# Replacements in an antibody Fv against a YkoF domain protein

The starting design is an antibody Fv of 223 residues, modelled against a bacterial protein annotated as containing a putative thiamin/hydroxymethyl pyrimidine-binding YkoF domain. All structures here are computed, and every binding effect is a prediction drawn from them, not a measurement.

Target: MLITAQFSIYPLKVENYGDYVYDTVRIVKSFGLDVTVGPTSSVTYGDSELIFKAFNEVMRQFEGKVHFVFVITLSNACPKP

Starting design: VH: EVQLVESGGGLVQPKGSLKLSCAASGFTFSSFSMNWVRQAPGKGLEWVARIRSKVYNSVTYYADSVKDRFTISRDDSQSMLYLQMNNLKTEDTAMYYCVRSAFNYWGQGTSVTVSS VL: DIQMTQSPASLSASVGETVTITCRASGNIRGDLAWFQQKQGKSPQLLVYNADTLADGVPSRFSGSGSGTQYSLKINSLQPEDFGSYYCQHTEREPYTFGGGTKLEIK

The predicted pose of the binder on its target:
């Protein structure tokens, strides 16, 4: 189903916080998903199965490298500008 | 399976116009950003244009070499991508590829020749 | 705009050899680098994305590496089907520029 996902990642106990934030967006984009980067979070839109695959890949790439909080908000109500 | 099929290429005179089409299937076209990439004969690849999905207001981006002459557009109801090419120059002679975001799916290309 | 300088422009090698192709970006592209293979008369095919991740179905003899402005594609145990052209591309920000390409010839 088509959804909007707002997401943000909070790496814990690291000095290179911005690198992990950048990498999260880069990984999501590599699935072909468009991402809008905001000041406190990012937003993507697309098929829910593809979006969850992208989020799972973010978690896999950070496994064993950094502890994190990954905040995800999902909506099936398509935004209208 | 994802498929991208370009059409509309051909021979055109300088300062002429041509509209390329790309028929998409096997994925939810309306949720993907789309690109055109070209390759002049015997030359390398050149990114041409990108259009975002409708949710992002179909925002467009162009290479400087084609800005103000080319217009990328999409029809989500028909799963079609377009490239309107105006004021064509001989240096626009190339194979034109339709490419889905993340560049993992490419069409076969359509050939454009701009010659007197 | 970020320019991509790819080297060498051409390369000859024998089956079974290891070759390395390099790409240098004029600015930090933060790992937003892809490698493509193009066989004569065919569309390009994605080999590597995000600098070091193999695309689906790509043999493990291919590997990508690098960070910042310096990136490499390595082909171990070169096979006859590996001849063709190779391109790098950054996707950090539009324009998504390509390197000039490397023609790999197999002797």
């Amino acid at each position: 189903m088509l959804i909007t996902a707002q997401f943000s990642i909070y790496p814990l106990k690291v000095e290179n916080y911005g690198d992990y934030v950048y990498d999260t967006v880069r990984i999501v984009k590599s699935f072909g998903l468009d991402v809008t980067v905001g000041p406190t979070s990012s937003v993507t839109y697309g098929d829910s199965e593809l979006i969850f695959k992208a989020f799972n890949e973010v978690m896999r790439q950070f496994e064993g490298k950094v502890h994190f909080v990954f905040v995800i908000t999902l909506s099936n109500a398509c935004p209208k500008p | 399976e994802v498929q991208l099929v370009e059409s509309g290429g051909g021979l055109v005179q300088p300062k002429g116009s041509l509209k390329l089409s790309c028929a998409a299937s096997g994925f939810t076209f309306s949720s993907f950003s789309m690109n055109w990439v070209r390759q002049a004969p015997g030359k390398g690849l050149e990114w041409v244009a990108r259009i975002r999905s409708k949710v992002y207001n179909s925002v467009t981006y162009y290479a400087d070499s084609v800005k103000d002459r080319f217009t990328i557009s999409r029809d989500d109801s028909q799963s079609m991508l377009y490239l309107q090419m105006n004021n064509l120059k001989t240096e626009d002679t190339a194979m034109y590829y339709c490419v889905r975001s993340a560049f993992n799916y490419w069409g076969q290309g359509t050939s454009v020749t701009v010659s007197s | 705009d970020i320019q991509m300088t790819q080297s060498p422009a051409s390369l000859s090698a024998s089956v079974g050899e290891t070759v390395t192709i390099t790409c240098r970006a004029s600015g930090n592209i933060r790992g937003d680098l892809a490698w493509f293979q193009q066989k004569q008369g065919k569309s390009p095919q994605l080999l590597v994305y995000n600098a070091d991740t193999l695309a689906d179905g790509v043999p493990s003899r291919f590997s990508g590496s690098g960070s910042g402005t310096q990136y490499s594609l390595k082909i171990n145990s070169l096979q006859p089907e590996d001849f063709g052209s190779y391109y790098c591309q950054h996707t950090e920000r539009e324009p998504y520029t390509f390197g000039g390409g490397t023609k790999l010839e197999i002797k």

Numbering is sequential along each chain, with no antibody scheme applied. Binder residues carry VH or VL, and all others belong to the target.

VH sits over a target loop and the neighboring strands. VH R50 and VH R52 form salt bridges with D34, and VH Y56 hydrogen-bonds to the backbone of D34 and V43. VH F32 and VH S101 meet G32, while VH S31 and VH V55 lie against Y45. VL covers a helix, with VL R30, VL D32, VL Y49 and VL N50 spread across Y22, R26 and S30.

Each mutant is compared with the parent, meaning the best design so far.

## VH Y56R and VH S101G

If VH Y56R and VH S101G are introduced, the predicted verdict for binding is severe impairment. In the parent, VH Y56 in CDR-H2 bonds to the backbone of D34 and V43, and VH S101 in CDR-H3 to that of G32. The mutant cannot be placed reliably on the target, and the two replacements cannot be judged separately.

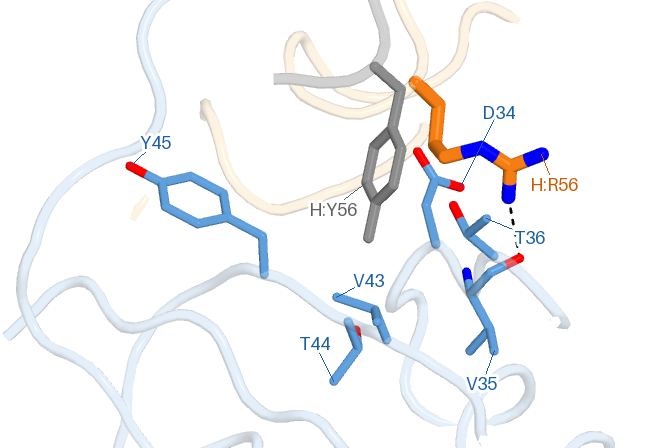
VH Y56R near D34, V43 and Y45, with the old side chain in gray, the new one in orange and target residues in blue. Only one of the repeated predictions is pictured each time, with dashes for its possible hydrogen bonds; the text goes by what most predictions agree on, which may be fewer bonds.

## VL I29V

Binding to the target under VL I29V is predicted to be preserved. Both isoleucine and valine at this CDR-L1 position only graze Y22, so the missing methylene probably matters little. The parent is kept.

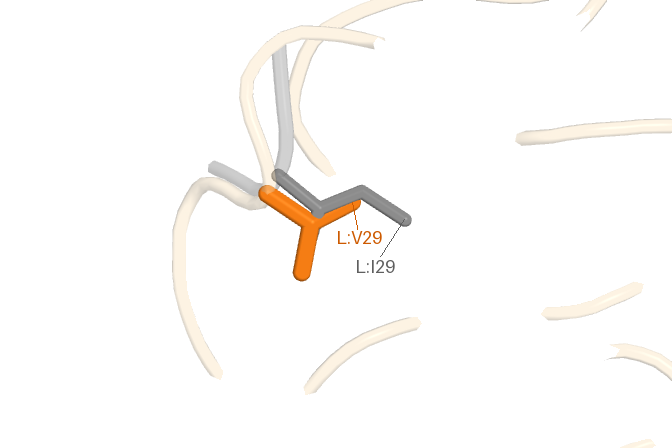
VL I29V, with no target residue near enough to be drawn.

## VH S101R

Upon VH S101R, the complex is predicted to form far less readily. Serine lies against G32 and hydrogen-bonds to its backbone, whereas the arginine mutant has no dependable docking position. A long, charged side chain probably cannot fit so close to the target's main chain.

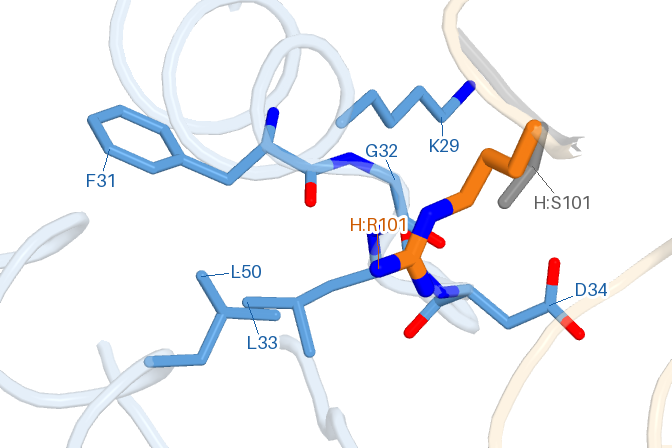
VH S101R laid onto the parent's pose, near K29, G32, D34 and L50.

## VL G31F

Under VL G31F, the computed affinity moves downward. The glycine in CDR-L1 makes only slight contact with R26, and with phenylalanine the placement of the Fv becomes uncertain. A rigid ring may be hard to accommodate beside this helix.

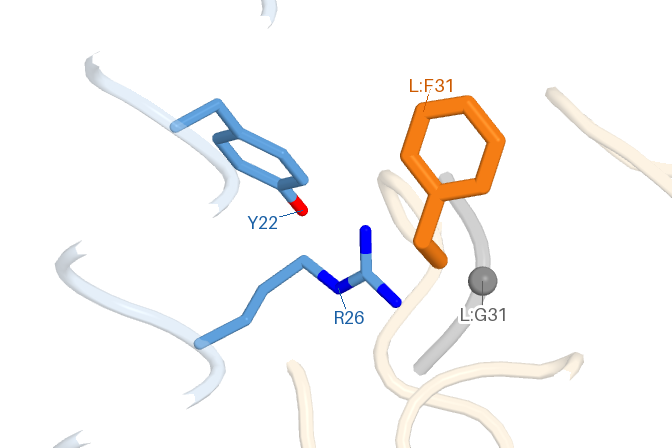
VL G31F near Y22 and R26.

## VH S101W

On the matter of VH S101W, predicted binding suffers, though less than with arginine. Tryptophan removes the hydroxyl available to the G32 backbone, and again no trustworthy arrangement emerges. That both a charged and an aromatic replacement fare poorly suggests a site suited to a small polar residue.

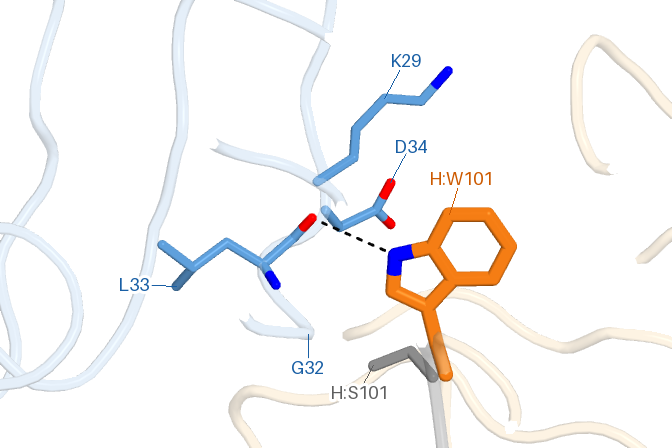
VH S101W near K29, G32, L33 and D34.

## VH F32V

VH F32V on the target: a large predicted impairment. The phenylalanine in CDR-H1 rests against G32 and L50, and the valine mutant has no well-defined binding position. A target glycine leaves backbone exposed for a flat ring to cover, and valine is probably too short to do that job.

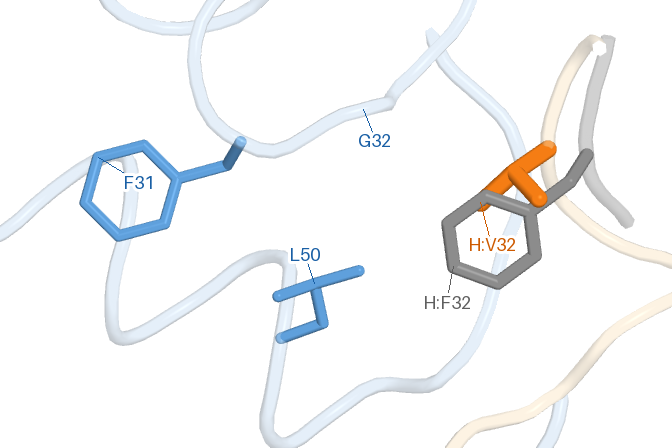
VH F32V near F31, G32 and L50.

## VH Y56F

If VH Y56F is introduced, the predicted verdict is a large improvement. Removing the hydroxyl gives up the hydrogen bonds to the D34 and V43 backbone, but the ring now lies across D34, T36, V43, T44 and Y45. VH K54 also gains contact with P81.

A buried hydroxyl must shed its water and meet strict bonding geometry. Without it, the ring may be free to settle more fully against the strand. This mutant becomes the parent.

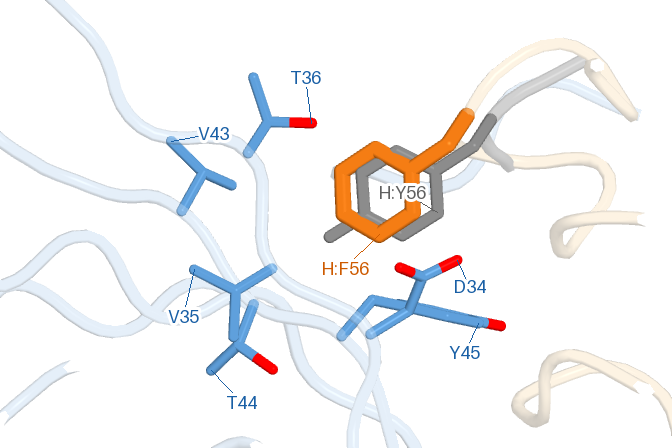
VH Y56F near D34, T36, V43, T44 and Y45.

## VL T53S

Binding under VL T53S is expected to be essentially preserved. Neither threonine nor serine at this CDR-L2 position holds a lasting contact with the target. The replacement is not carried forward.

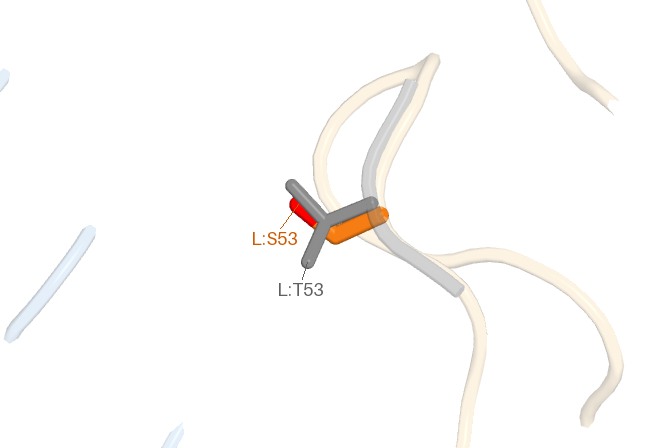
VL T53S, with no target residue in drawing range.

## VH F56Y and VL R93K

Upon VH F56Y and VL R93K, the modelled complex forms less readily. Tyrosine recovers its backbone hydrogen bonds to D34 and V43 but no longer lies against V43, T44 and Y45. VL N50 gains a hydrogen bond to S30. Neither side chain at VL 93, in CDR-L3, engages the target consistently. The earlier isolated comparison makes tyrosine the likelier cause, although the lysine is not tested alone.

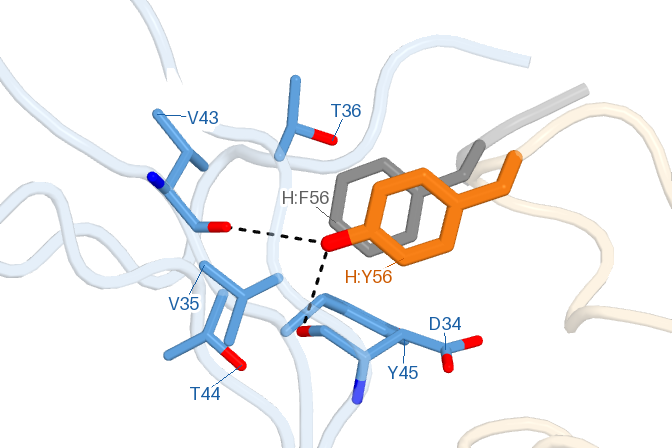
VH F56Y near D34, T36, V43 and Y45.

## VH A102Q

Under VH A102Q, the predicted affinity moves sharply downward. The alanine in CDR-H3 sits against S30, and the glutamine mutant cannot be docked with any certainty. The space probably has room for a methyl group and little more.

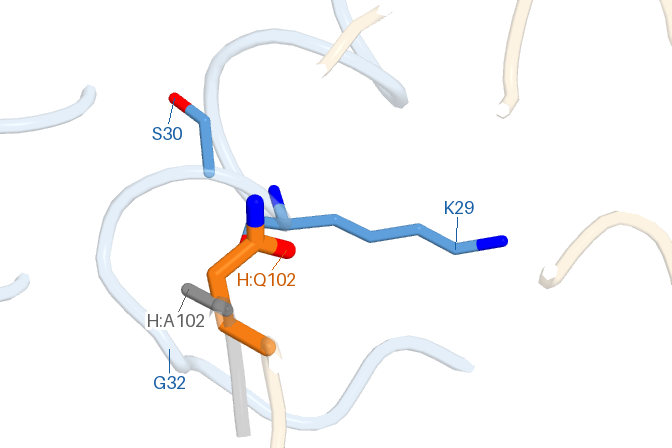
VH A102Q near K29, S30 and G32.

## VH F32L

On the matter of VH F32L, modelled binding suffers. Leucine only brushes G32 and loses L50. Elsewhere, the contacts of VH A102 with S30 and of VL D32 with Y22 disappear, as does a hydrogen bond from the VL G31 backbone to R26, while VL N50 gains one to S30. Together with valine, this suggests that hydrophobicity alone is insufficient and that the ring helps seat the whole Fv.

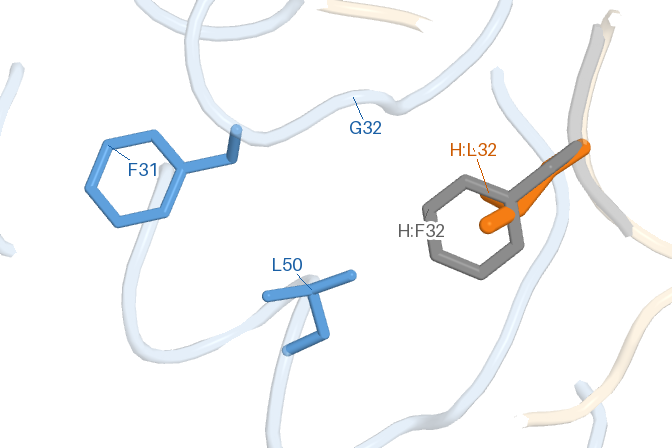
VH F32L near F31, G32 and L50.

## VH S31T and VH S53T

VH S31T with VH S53T on the target: probable improvement in predicted binding. In CDR-H1, VH T31 keeps the serine's contact with Y45 and extends to G46. In CDR-H2, where serine scarcely reaches D34, VH T53 lies against it and hydrogen-bonds to it through both side chain and backbone. VH F56 gains contact with V35, while VH K54 loses P81.

Threonine keeps a hydroxyl and adds a methyl, which may fill small gaps and steady the loops. Neither replacement can be credited alone, and both enter the parent.

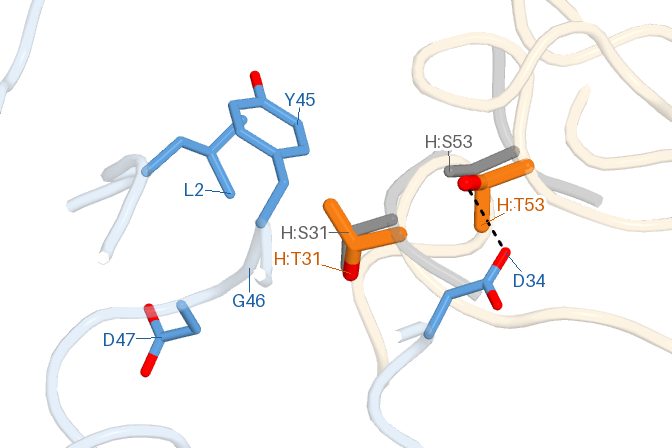
VH S31T and VH S53T near L2, D34, Y45 and G46.

## VL E92Y

If VL E92Y is introduced, the predicted verdict is no real change. The glutamate in CDR-L3 only skims Y22, whereas tyrosine rests against it. The contacts do not explain why this brings no benefit, and the parent keeps glutamate.

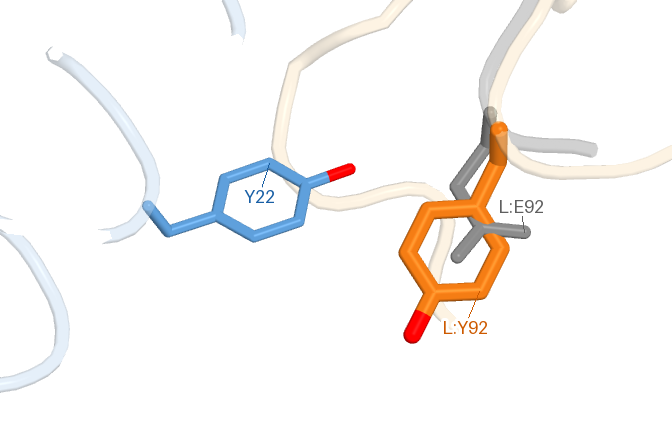
VL E92Y beside Y22.

## VH R52N

Binding under VH R52N is predicted to be greatly impaired. In the parent, this CDR-H2 arginine lies along D34, forms a salt bridge with it, and hydrogen-bonds to T36 and the V35 backbone. Asparagine keeps only a faint contact with D34, and VH T53 also sits less closely against that residue. A short, neutral amide apparently supplies neither the reach nor the charge.

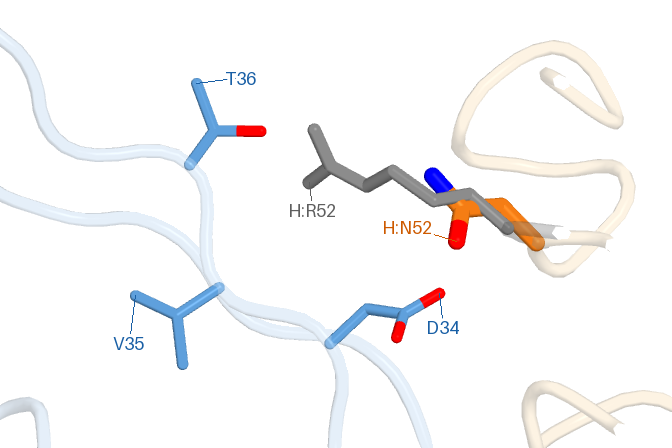
VH R52N near D34, V35 and T36.

## VH R52K and VH F56Y

Upon VH R52K and VH F56Y, the complex is expected to form far less readily. Lysine is still positive, yet it hardly reaches D34 and makes none of arginine's bonds. Tyrosine bonds to the D34 backbone but loses the ring's contacts with V35, T36 and V43. VH T53 loses its hold on D34 as well.

The two replacements are confounded. Still, lysine's lost contacts resemble asparagine's, suggesting that arginine's length and its broad guanidinium group matter beyond charge.

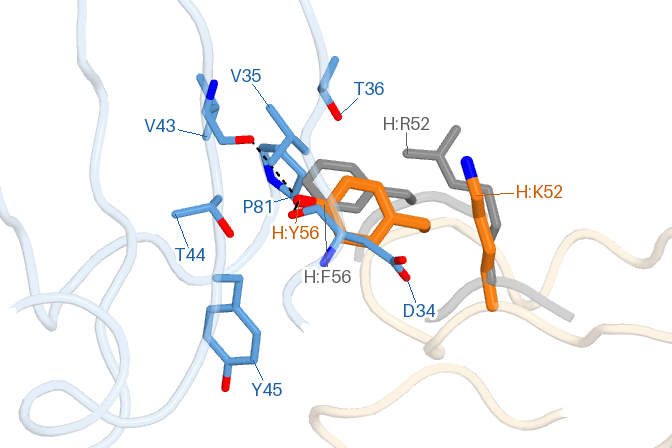
VH R52K and VH F56Y near D34, V35, T36 and V43.

## VH F56Y and VH A102G

Under VH F56Y and VH A102G, the modelled affinity moves downward. Tyrosine hydrogen-bonds to V35 and T36 but leaves V43, and glycine only grazes S30 and G32 where alanine sits firmly on S30. VH R52 loses its close fit on D34 and its bond to T36, and VL D32 loses a salt bridge with R26.

New hydrogen bonds, from the VL R30 backbone to R26, VL N50 to S30 and VL T53 to Q61, evidently do not compensate. Since tyrosine is already disfavored, the cost of glycine remains uncertain.

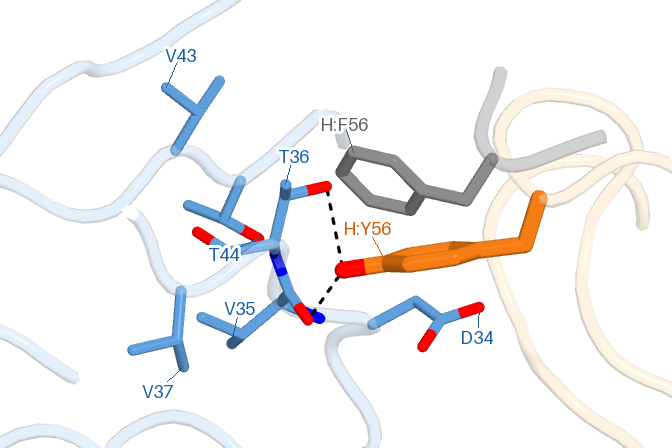
VH F56Y near D34, V35, T36 and V43.

## VL G31K

On the matter of VL G31K, predicted binding improves. The glycine's backbone hydrogen bond to R26 gives way to a lysine lying against that residue. The VL R30 backbone now bonds to R26, VL N50 bonds to S30, and VH K54 regains P81, although VL D32 loses its salt bridge with R26.

Lysine beside arginine looks unfavorable by charge, but its flexible hydrocarbon stem may run along R26 with the amine turned toward solvent. The phenylalanine tried on an earlier parent lacks that flexibility. The replacement is kept.

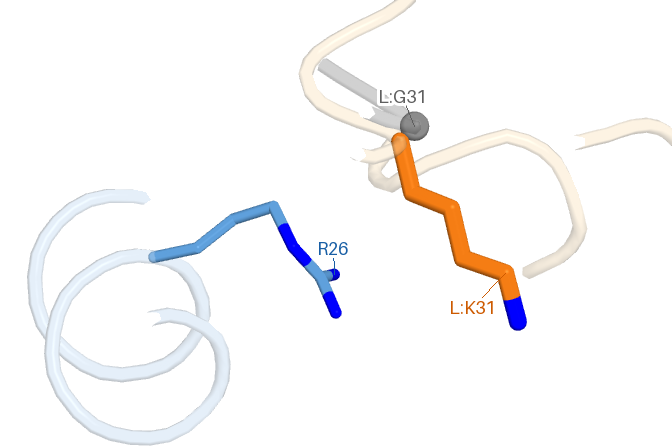
VL G31K beside R26.

## The final design

The best design overall carries VH S31T, VH S53T, VH Y56F and VL G31K. Its predicted binding is far better than that of the start, and its interface is modelled with confidence.

Final design: VH: EVQLVESGGGLVQPKGSLKLSCAASGFTFSTFSMNWVRQAPGKGLEWVARIRTKVFNSVTYYADSVKDRFTISRDDSQSMLYLQMNNLKTEDTAMYYCVRSAFNYWGQGTSVTVSS VL: DIQMTQSPASLSASVGETVTITCRASGNIRKDLAWFQQKQGKSPQLLVYNADTLADGVPSRFSGSGSGTQYSLKINSLQPEDFGSYYCQHTEREPYTFGGGTKLEIK

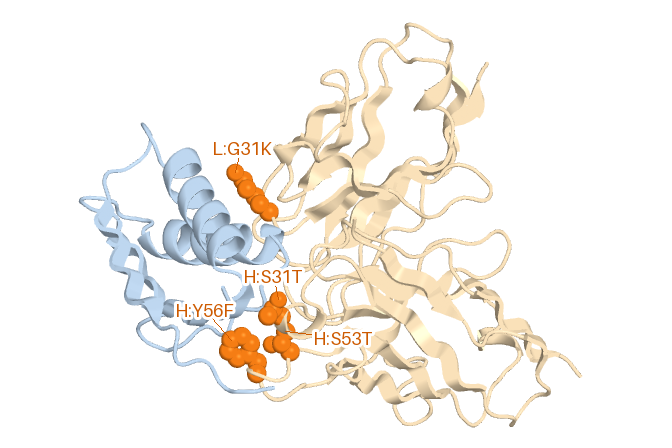
The final complex, with the target in pale blue, the binder in pale orange and side chains that differ from the start as orange spheres.

## What this target wants from a binder

The predictions favor a polar cluster around D34, with salt bridges from VH R50 and VH R52. Arginine at VH 52 also reaches V35 and T36, which neither asparagine nor lysine does. Threonine at VH 53, bonding to D34, and threonine at VH 31, against Y45 and G46, are favored as a pair.

They also favor phenylalanine at VH 56, spanning D34 to V43, and at VH 32, covering G32 and L50. Where CDR-H3 approaches G32 and S30, small residues are preferred: serine at VH 101 and alanine at VH 102. On the helix, a flexible lysine at VL 31 suits R26, alongside the contacts of VL R30, VL D32 and VL N50. The replacements tried at VL 29, 53 and 92 make little difference.

The models argue against a ring hydroxyl at VH 56, smaller aliphatic residues at VH 32, bulk at VH 101 or 102, and phenylalanine at VL 31. Extra hydrogen bonds are not enough to favor a mutant here when close-fitting contacts are lost along the way.